Interviewer: The target is a WXG100 family type VII secretion target from unclassified Candidatus Epulonipiscium.

Target sequence: MDIDKFKICIDQAILISEQIHSLEDRIEQGWEGRSAVALKEVLARQRNQLFDLISDLRTLMNSVECVIDEIAYEEMQALLNQY

Starting minibinder: MTVAEEFKEITSSNPQLKKAVDESGGGDELLDAIEKAEEEGDKEALKEALESFLSIVMTSALQ

Predicted starting complex, target first:
């Protein structure tokens, strides 16, 4: 797939998002006070921004794949009609 | 919805993507390339445009 670099980038971003979530969970299990609350809020905000980026990039990638598949189908139909 | 319309939508509504495109200075050229590739049915040009966009986004993330 010629867009495999794009998929790899999205997968890396998902892994980072999961690592951020794991940090939030670890803080919740053993860390208390105002600094723990502030850190969790910063991490949650970063994770939400990364989710928004991932979601928009996936939407565009899916649109491109859909159009590429439609073009390939039309090319096949044109070749068959040349008979 | 076309790829060009989706590109315009996410680069106008997502602050990180808008910043990346604005800083690159190449947003109009990239949109034109997407529109042309989609109109002509040029699969390779469309893939190249997507890779160029990813490069722009990753360059912005390094700032």
């Amino acid at each position: 797939m010629d867009i495999d670099k794009f998929k790899i980038c999205i997968d890396q971003a998902i892994l980072i998002s999961e690592q951020i979530h794991s940090l939030e969970d670890r803080i919740e299990q053993g860390w208390e006070g105002r600094s723990a609350v502030a850190l969790k809020e910063v991490l949650a905000r970063q994770r939400n921004q990364l989710f928004d980026l991932i979601s928009d990039l996936r939407t565009l990638m899916n649109s491109v794949e859909c159009v590429i598949d439609e073009i390939a189908y039309e090319e096949m139909q044109a070749l068959l009609n040349q008979y | 919805m076309t790829v060009a319309e989706e590109f315009k939508e996410i680069t106008s509504s997502n602050p990180q993507l808008k910043k990346a495109v604005d800083e690159s200075g190449g947003g109009d050229e990239l949109l034109d390339a997407i529109e042309k590739a989609e109109e002509e049915g040029d699969k390779e040009a469309l893939k190249e445009a997507l890779e160029s966009f990813l490069s722009i986004v990753m360059t912005s993330a390094l700032q």

Designer: All structures and outcomes here are computed predictions, untested by experiment.

Interviewer: The first round edits the binder with K43N and K47R. What do those lysines touch?

Designer: Both sit in helix 4 against target I68, and K43 also meets I71 and forms a salt bridge with E75. The pair ranks higher and becomes the running best. The binder shifts, N43 hydrogen-bonds to target E74, and R47 lies against I68 and I71. Long or polar side chains seem to suit this partly greasy, partly acidic patch, though neither edit can take sole credit.

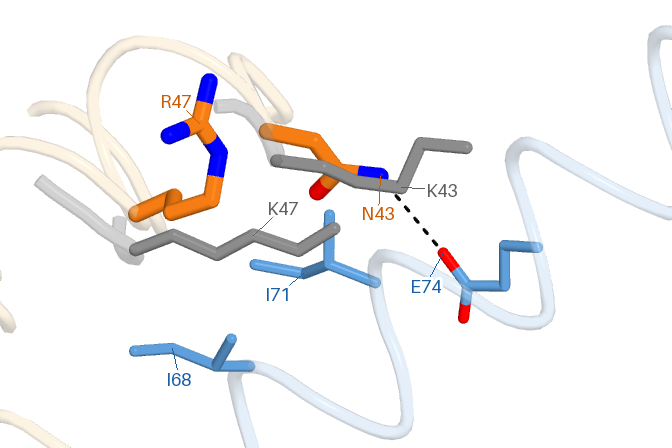
K43N and K47R near target I68, I71 and E74, with the old binder overlaid on the new pose, old side chains gray, new ones orange and target residues blue. Each close-up shows one of several predicted models, with close polar atoms joined by dashes; a bond that most other predictions lack is treated as absent in the text.

Interviewer: What about V57Y with M58I?

Designer: In helix 4, V57 grazes target L57, while M58 rests against target F6, L57 and M61. This ranks far lower, and no reliable binding arrangement emerges. A bulky ring or a branched isoleucine may fit badly here, but their effects can't be separated.

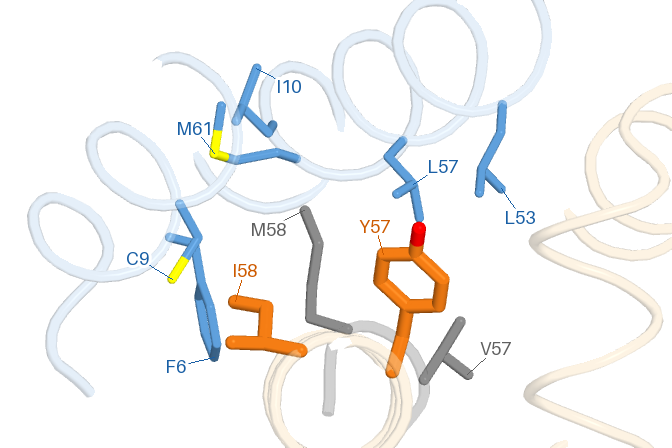
V57Y and M58I overlaid on the earlier pose, near target F6, L57 and M61.

Interviewer: And L50R, also in helix 4?

Designer: The leucine sits against target V64 and V67. Arginine is predicted to be very harmful, leaving the binder's placement uncertain. It probably puts a charge where the valines favor a hydrocarbon neighbor.

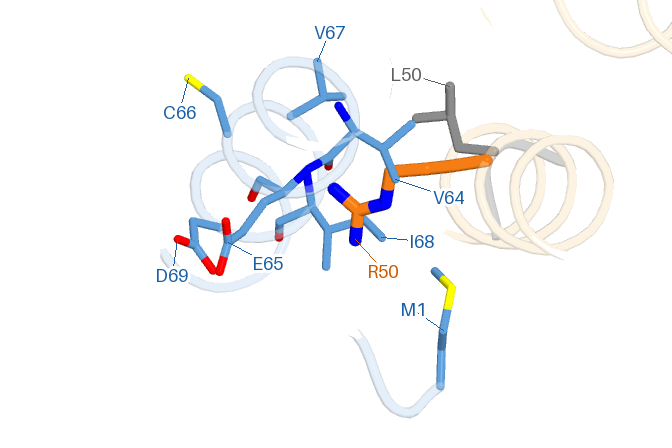
L50R overlaid on the earlier pose, near target V64, V67 and I68.

Interviewer: How do L17Y and E51L fare together?

Designer: L17, in helix 2, touches target L53, D56, L57 and L60, and E51, in helix 4, touches M1 and I68. The variant ranks much lower. Y17 hydrogen-bonds to the target's D56 backbone but loses L53 and L57, while L51 keeps only I68. Binder I10 also leaves D56 and L60, so the new bond may not repay the lost packing.

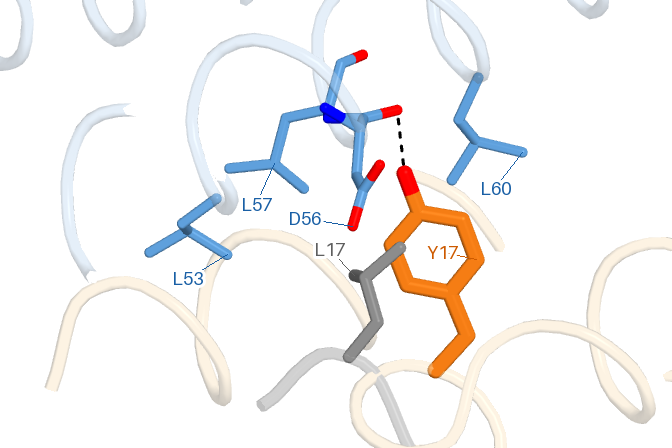
L17Y beside target L53, D56, L57 and L60.

Interviewer: What happens with E44S?

Designer: This helix 4 glutamate lies near a like charge, target E75. Replacing it is predicted to be very harmful, with no dependable placement of the binder. The contacts don't explain that, since removing a repulsion should help. Serine might weaken the helix.

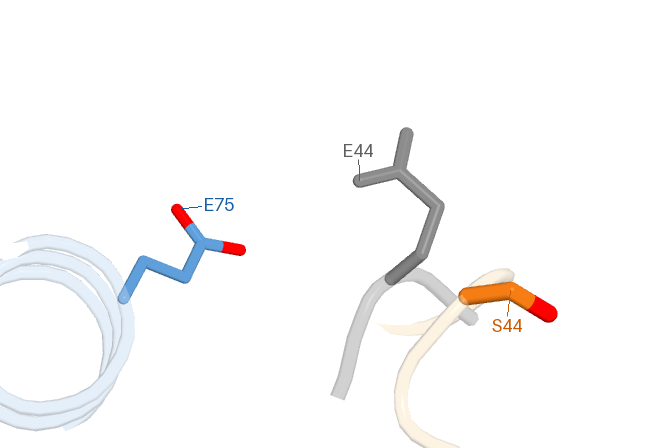
E44S overlaid on the earlier pose, near target E75.

Interviewer: Over in helix 1, what does V3R do?

Designer: V3 only brushes target V67 in the running best. The edit is predicted to be helpful and is carried forward. Arginine lays its stem against V67 and forms a salt bridge with target E70, so its reach may be what counts. Elsewhere, binder E51 gains a backbone-to-backbone hydrogen bond with target M1.

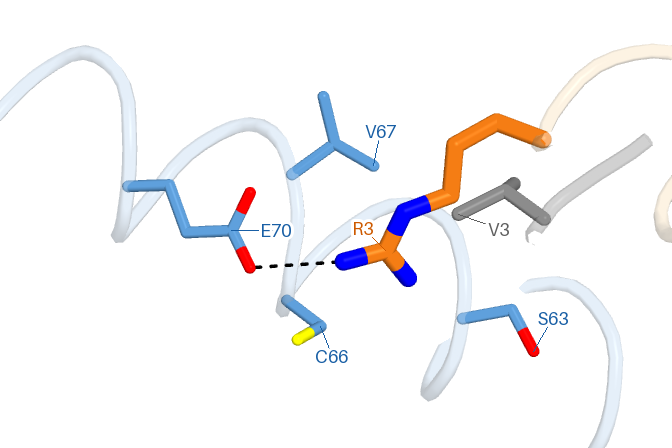
V3R beside target S63, C66, V67 and E70.

Interviewer: What about L50E?

Designer: The leucine still lies against target V64 and V67, and glutamate ranks far lower. It only skims those valines and S63, the binder shifts, and R3 loses its salt bridge. With both charges faring badly, the likely problem is losing a hydrophobic side chain.

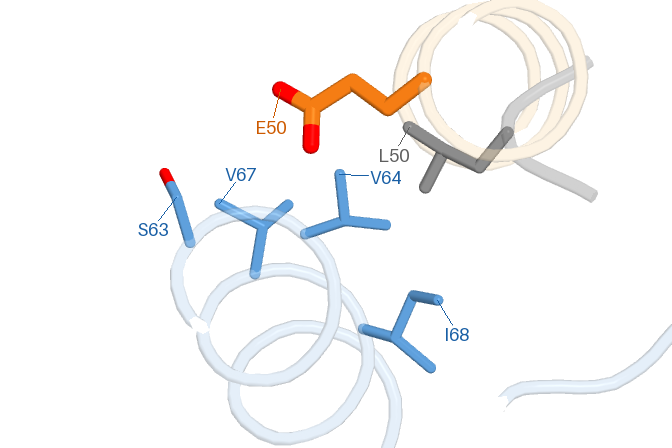
L50E beside target S63, V64, V67 and I68.

Interviewer: Suppose E6L comes with S55F.

Designer: E6, in helix 1, hydrogen-bonds to target S63, and S55, in helix 4, to the backbone of target M1. Together the edits are predicted to be very harmful. L6 finds no lasting partner, while F55 leans on target M1 and F6. Neither new side chain can form the old hydrogen bonds, which may outweigh the added packing.

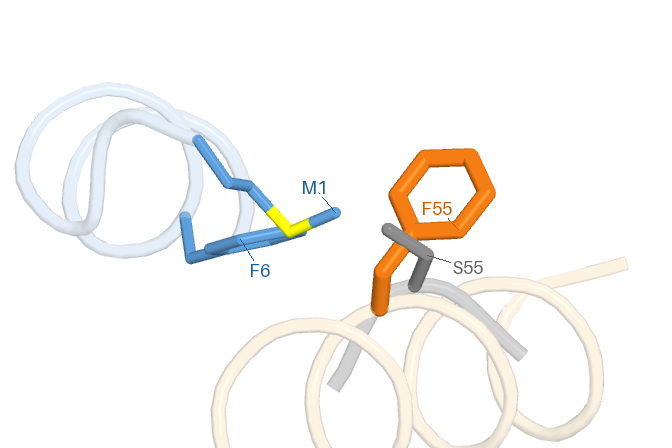
S55F beside target M1 and F6.

Interviewer: And K18Q with E51I?

Designer: K18, in helix 2, has no consistent target contact. E51 touches target M1 and D2 and has that backbone bond to M1. The pair ranks lower. Q18 also stays clear of the target, while I51 trades those partners for I68. Letting go of the start of the target chain may be the cost.

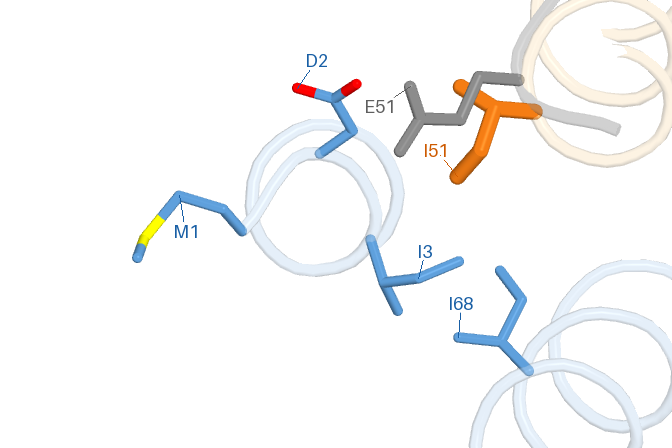
E51I beside target M1, D2, I3 and I68.

Interviewer: What does E51I do alone?

Designer: It replaces the same glutamate beside target M1 and D2, and ranks far lower. Isoleucine touches M1 and I68, but the backbone bond and the D2 contact are gone. Its branching may distort the local fit. The contacts don't show why the drop is smaller alongside K18Q.

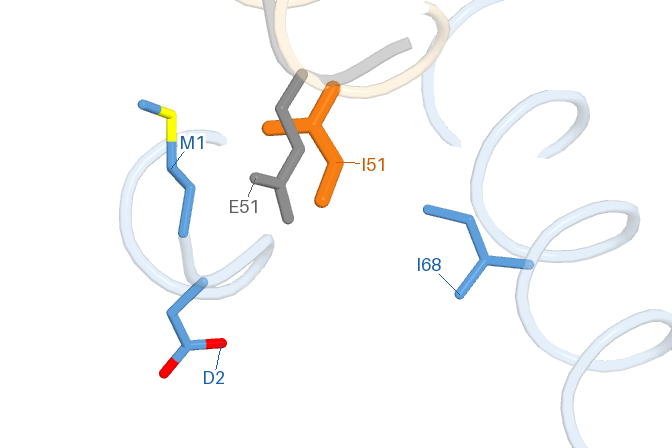
E51I beside target M1, D2 and I68.

Interviewer: How about L46K?

Designer: This helix 4 leucine covers target V67 and I71. Lysine is predicted to be strongly harmful. It keeps I71 but loses V67, and binder I10 comes away from target T59 and L60. A flexible, charged chain probably covers this hydrophobic patch less well.

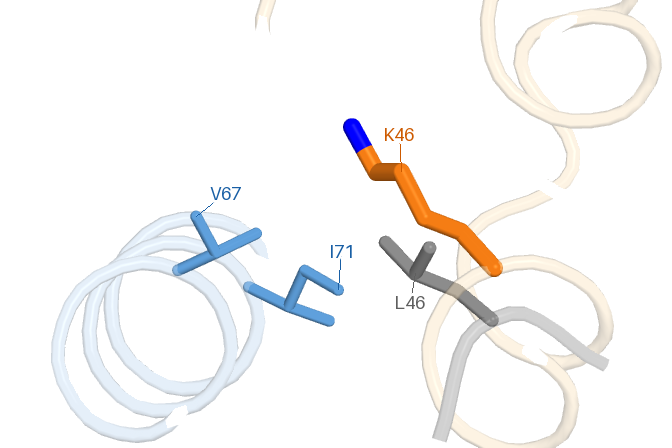
L46K beside target V67 and I71.

Interviewer: What if T11V accompanies E51I?

Designer: T11, in helix 1, lightly touches target L60, and E51 holds M1 and D2. The result ranks much lower. V11 makes no persistent contact, and I51 meets only I68. Since E51I does about as badly alone, valine seems to offer no rescue.

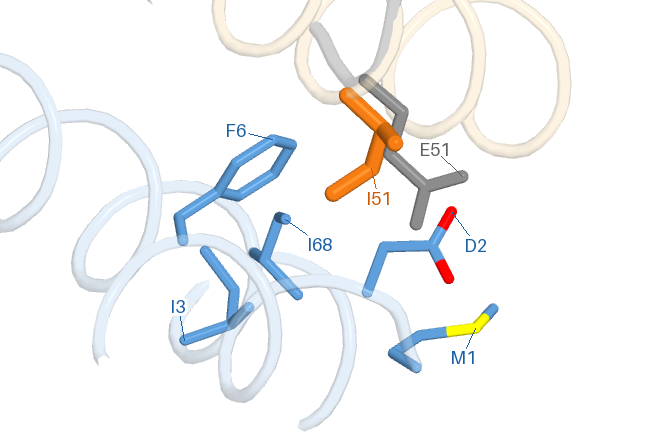
E51I beside target M1, D2, I3, F6 and I68.

Interviewer: And L46K combined with E51I?

Designer: The original residues touch target V67 and I71, and M1 and D2, respectively. This too ranks far lower. K46 retains just I71, and I51 meets just I68. Binder Q16 gains a hydrogen bond to the target's Q49 backbone, apparently too little to offset two edits that are each unfavorable alone.

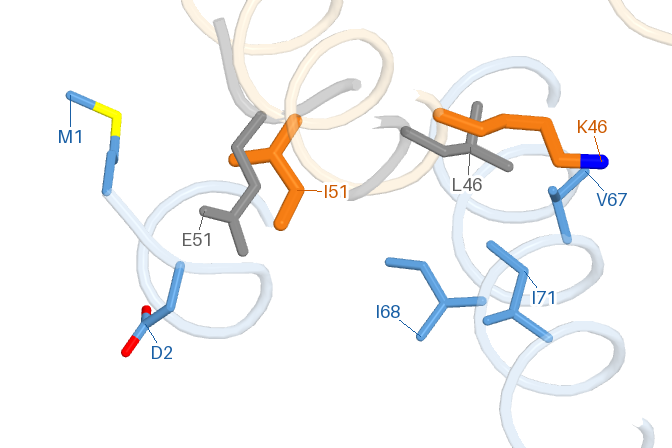
L46K and E51I beside target M1, D2, V67, I68 and I71.

Interviewer: What comes of L54E with M58T?

Designer: Both are in helix 4. L54 contacts target I3, F6, L60 and V64, while M58 contacts M1, F6, C9 and L57. The pair ranks higher and becomes the running best. E54 lies against target M1, K5 and F6 and hydrogen-bonds to the K5 backbone, despite the like charge of nearby D2. T58 meets K5, F6 and C9. These polar residues may suit the start of the target chain better, though neither is tested alone. Binder E51 loses its backbone bond to M1, so that bond isn't essential.

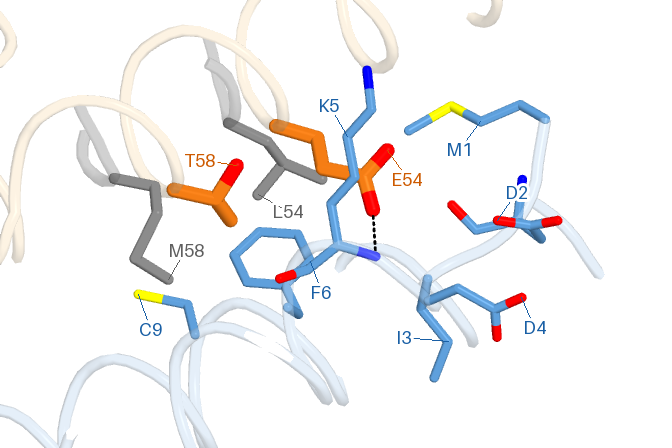
L54E and M58T beside target M1, D2, K5, F6 and C9.

Interviewer: What about L17Y with L62K?

Designer: L17 now touches target L53, and L62, in the binder's tail, rests on C9, Q12, A13 and I16. The combination is predicted to be very harmful, and the binder has no clear placement. Lysine may spoil a largely hydrophobic contact, or tyrosine may be too bulky. Both variants containing Y17 fare badly, but neither isolates it.

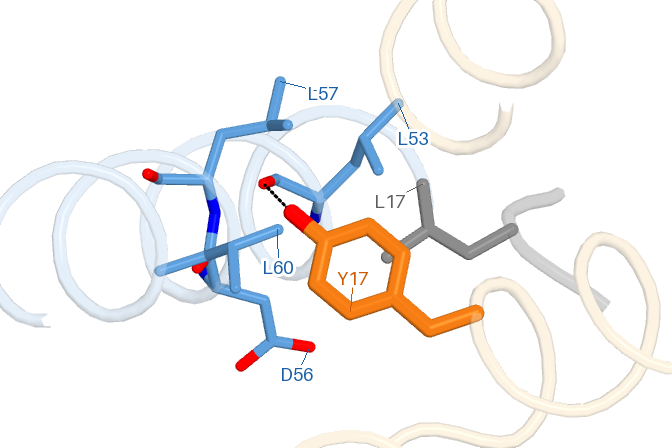
L17Y beside target L53, D56, L57 and L60.

Interviewer: And L50Q?

Designer: L50 now lies against target M1 and V67. Glutamine ranks far lower, with no trustworthy docking arrangement. It is neutral, so polarity seems enough to upset this position even without a charge.

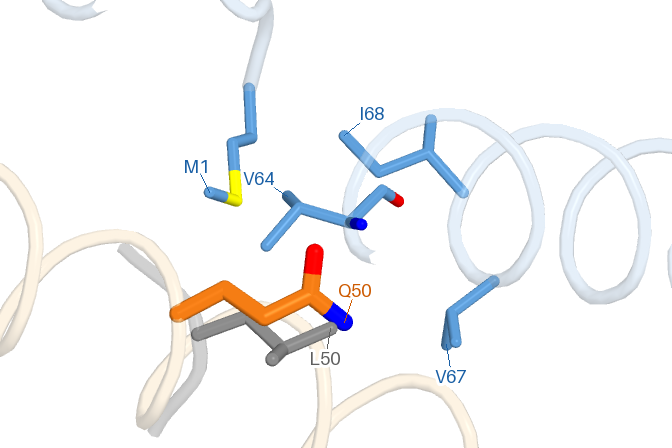
L50Q overlaid on the earlier pose, near target M1, V64, V67 and I68.

Interviewer: What does R3M do?

Designer: R3 rests against target V67, without its E70 salt bridge at this stage. Methionine is predicted to be harmless, ranking about the same, and the running best stays. M3 touches target S63 and V67, suggesting that a long side chain matters more here than a positive charge.

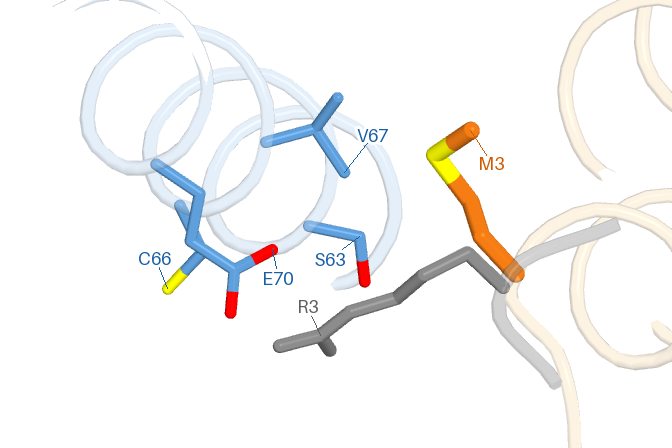
R3M beside target S63, C66, V67 and E70.

Interviewer: Which design is best overall?

Designer: The one carrying V3R, K43N, K47R, L54E and M58T. It ranks far higher than the start, and its interface is predicted with confidence.

Final sequence: MTRAEEFKEITSSNPQLKKAVDESGGGDELLDAIEKAEEEGDNEALREALESFESIVTTSALQ

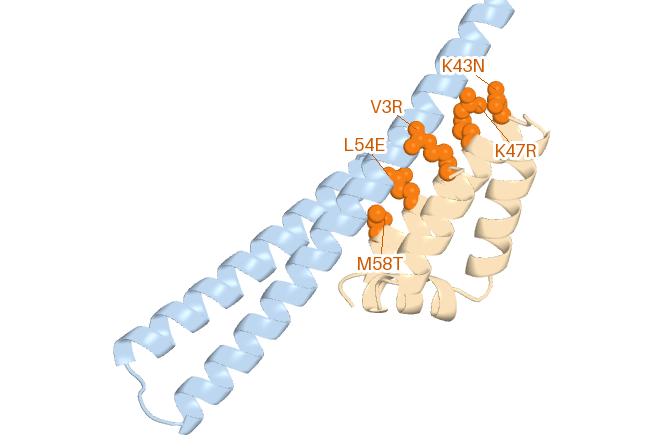
The whole final complex, with the target pale blue, the binder pale orange and side chains that differ from the start as orange spheres.

Interviewer: What does this target want from a binder?

Designer: The predictions favor hydrophobic cover along its helical face. Binder F7, I10 and F53 gather around target L60, L17 meets L53, L46 and L50 cover V67, and L62 covers C9, A13 and I16. Single edits support the leucines at 46 and 50 most directly.

Around that core, they favor a long side chain at binder position 3, either arginine or methionine, and polar partners: E6 for target S63, N14 for D56, N43 for E74 and R47 for E75. At the start of the target chain, they favor binder E51 beside M1, and E54 with T58 against K5 and F6.

They argue against charged or polar residues at binder position 50, lysine at 46, isoleucine at 51 and serine at 44. Tyrosine at 17 or 57 and lysine at 62 also look risky, though that evidence comes only from paired edits.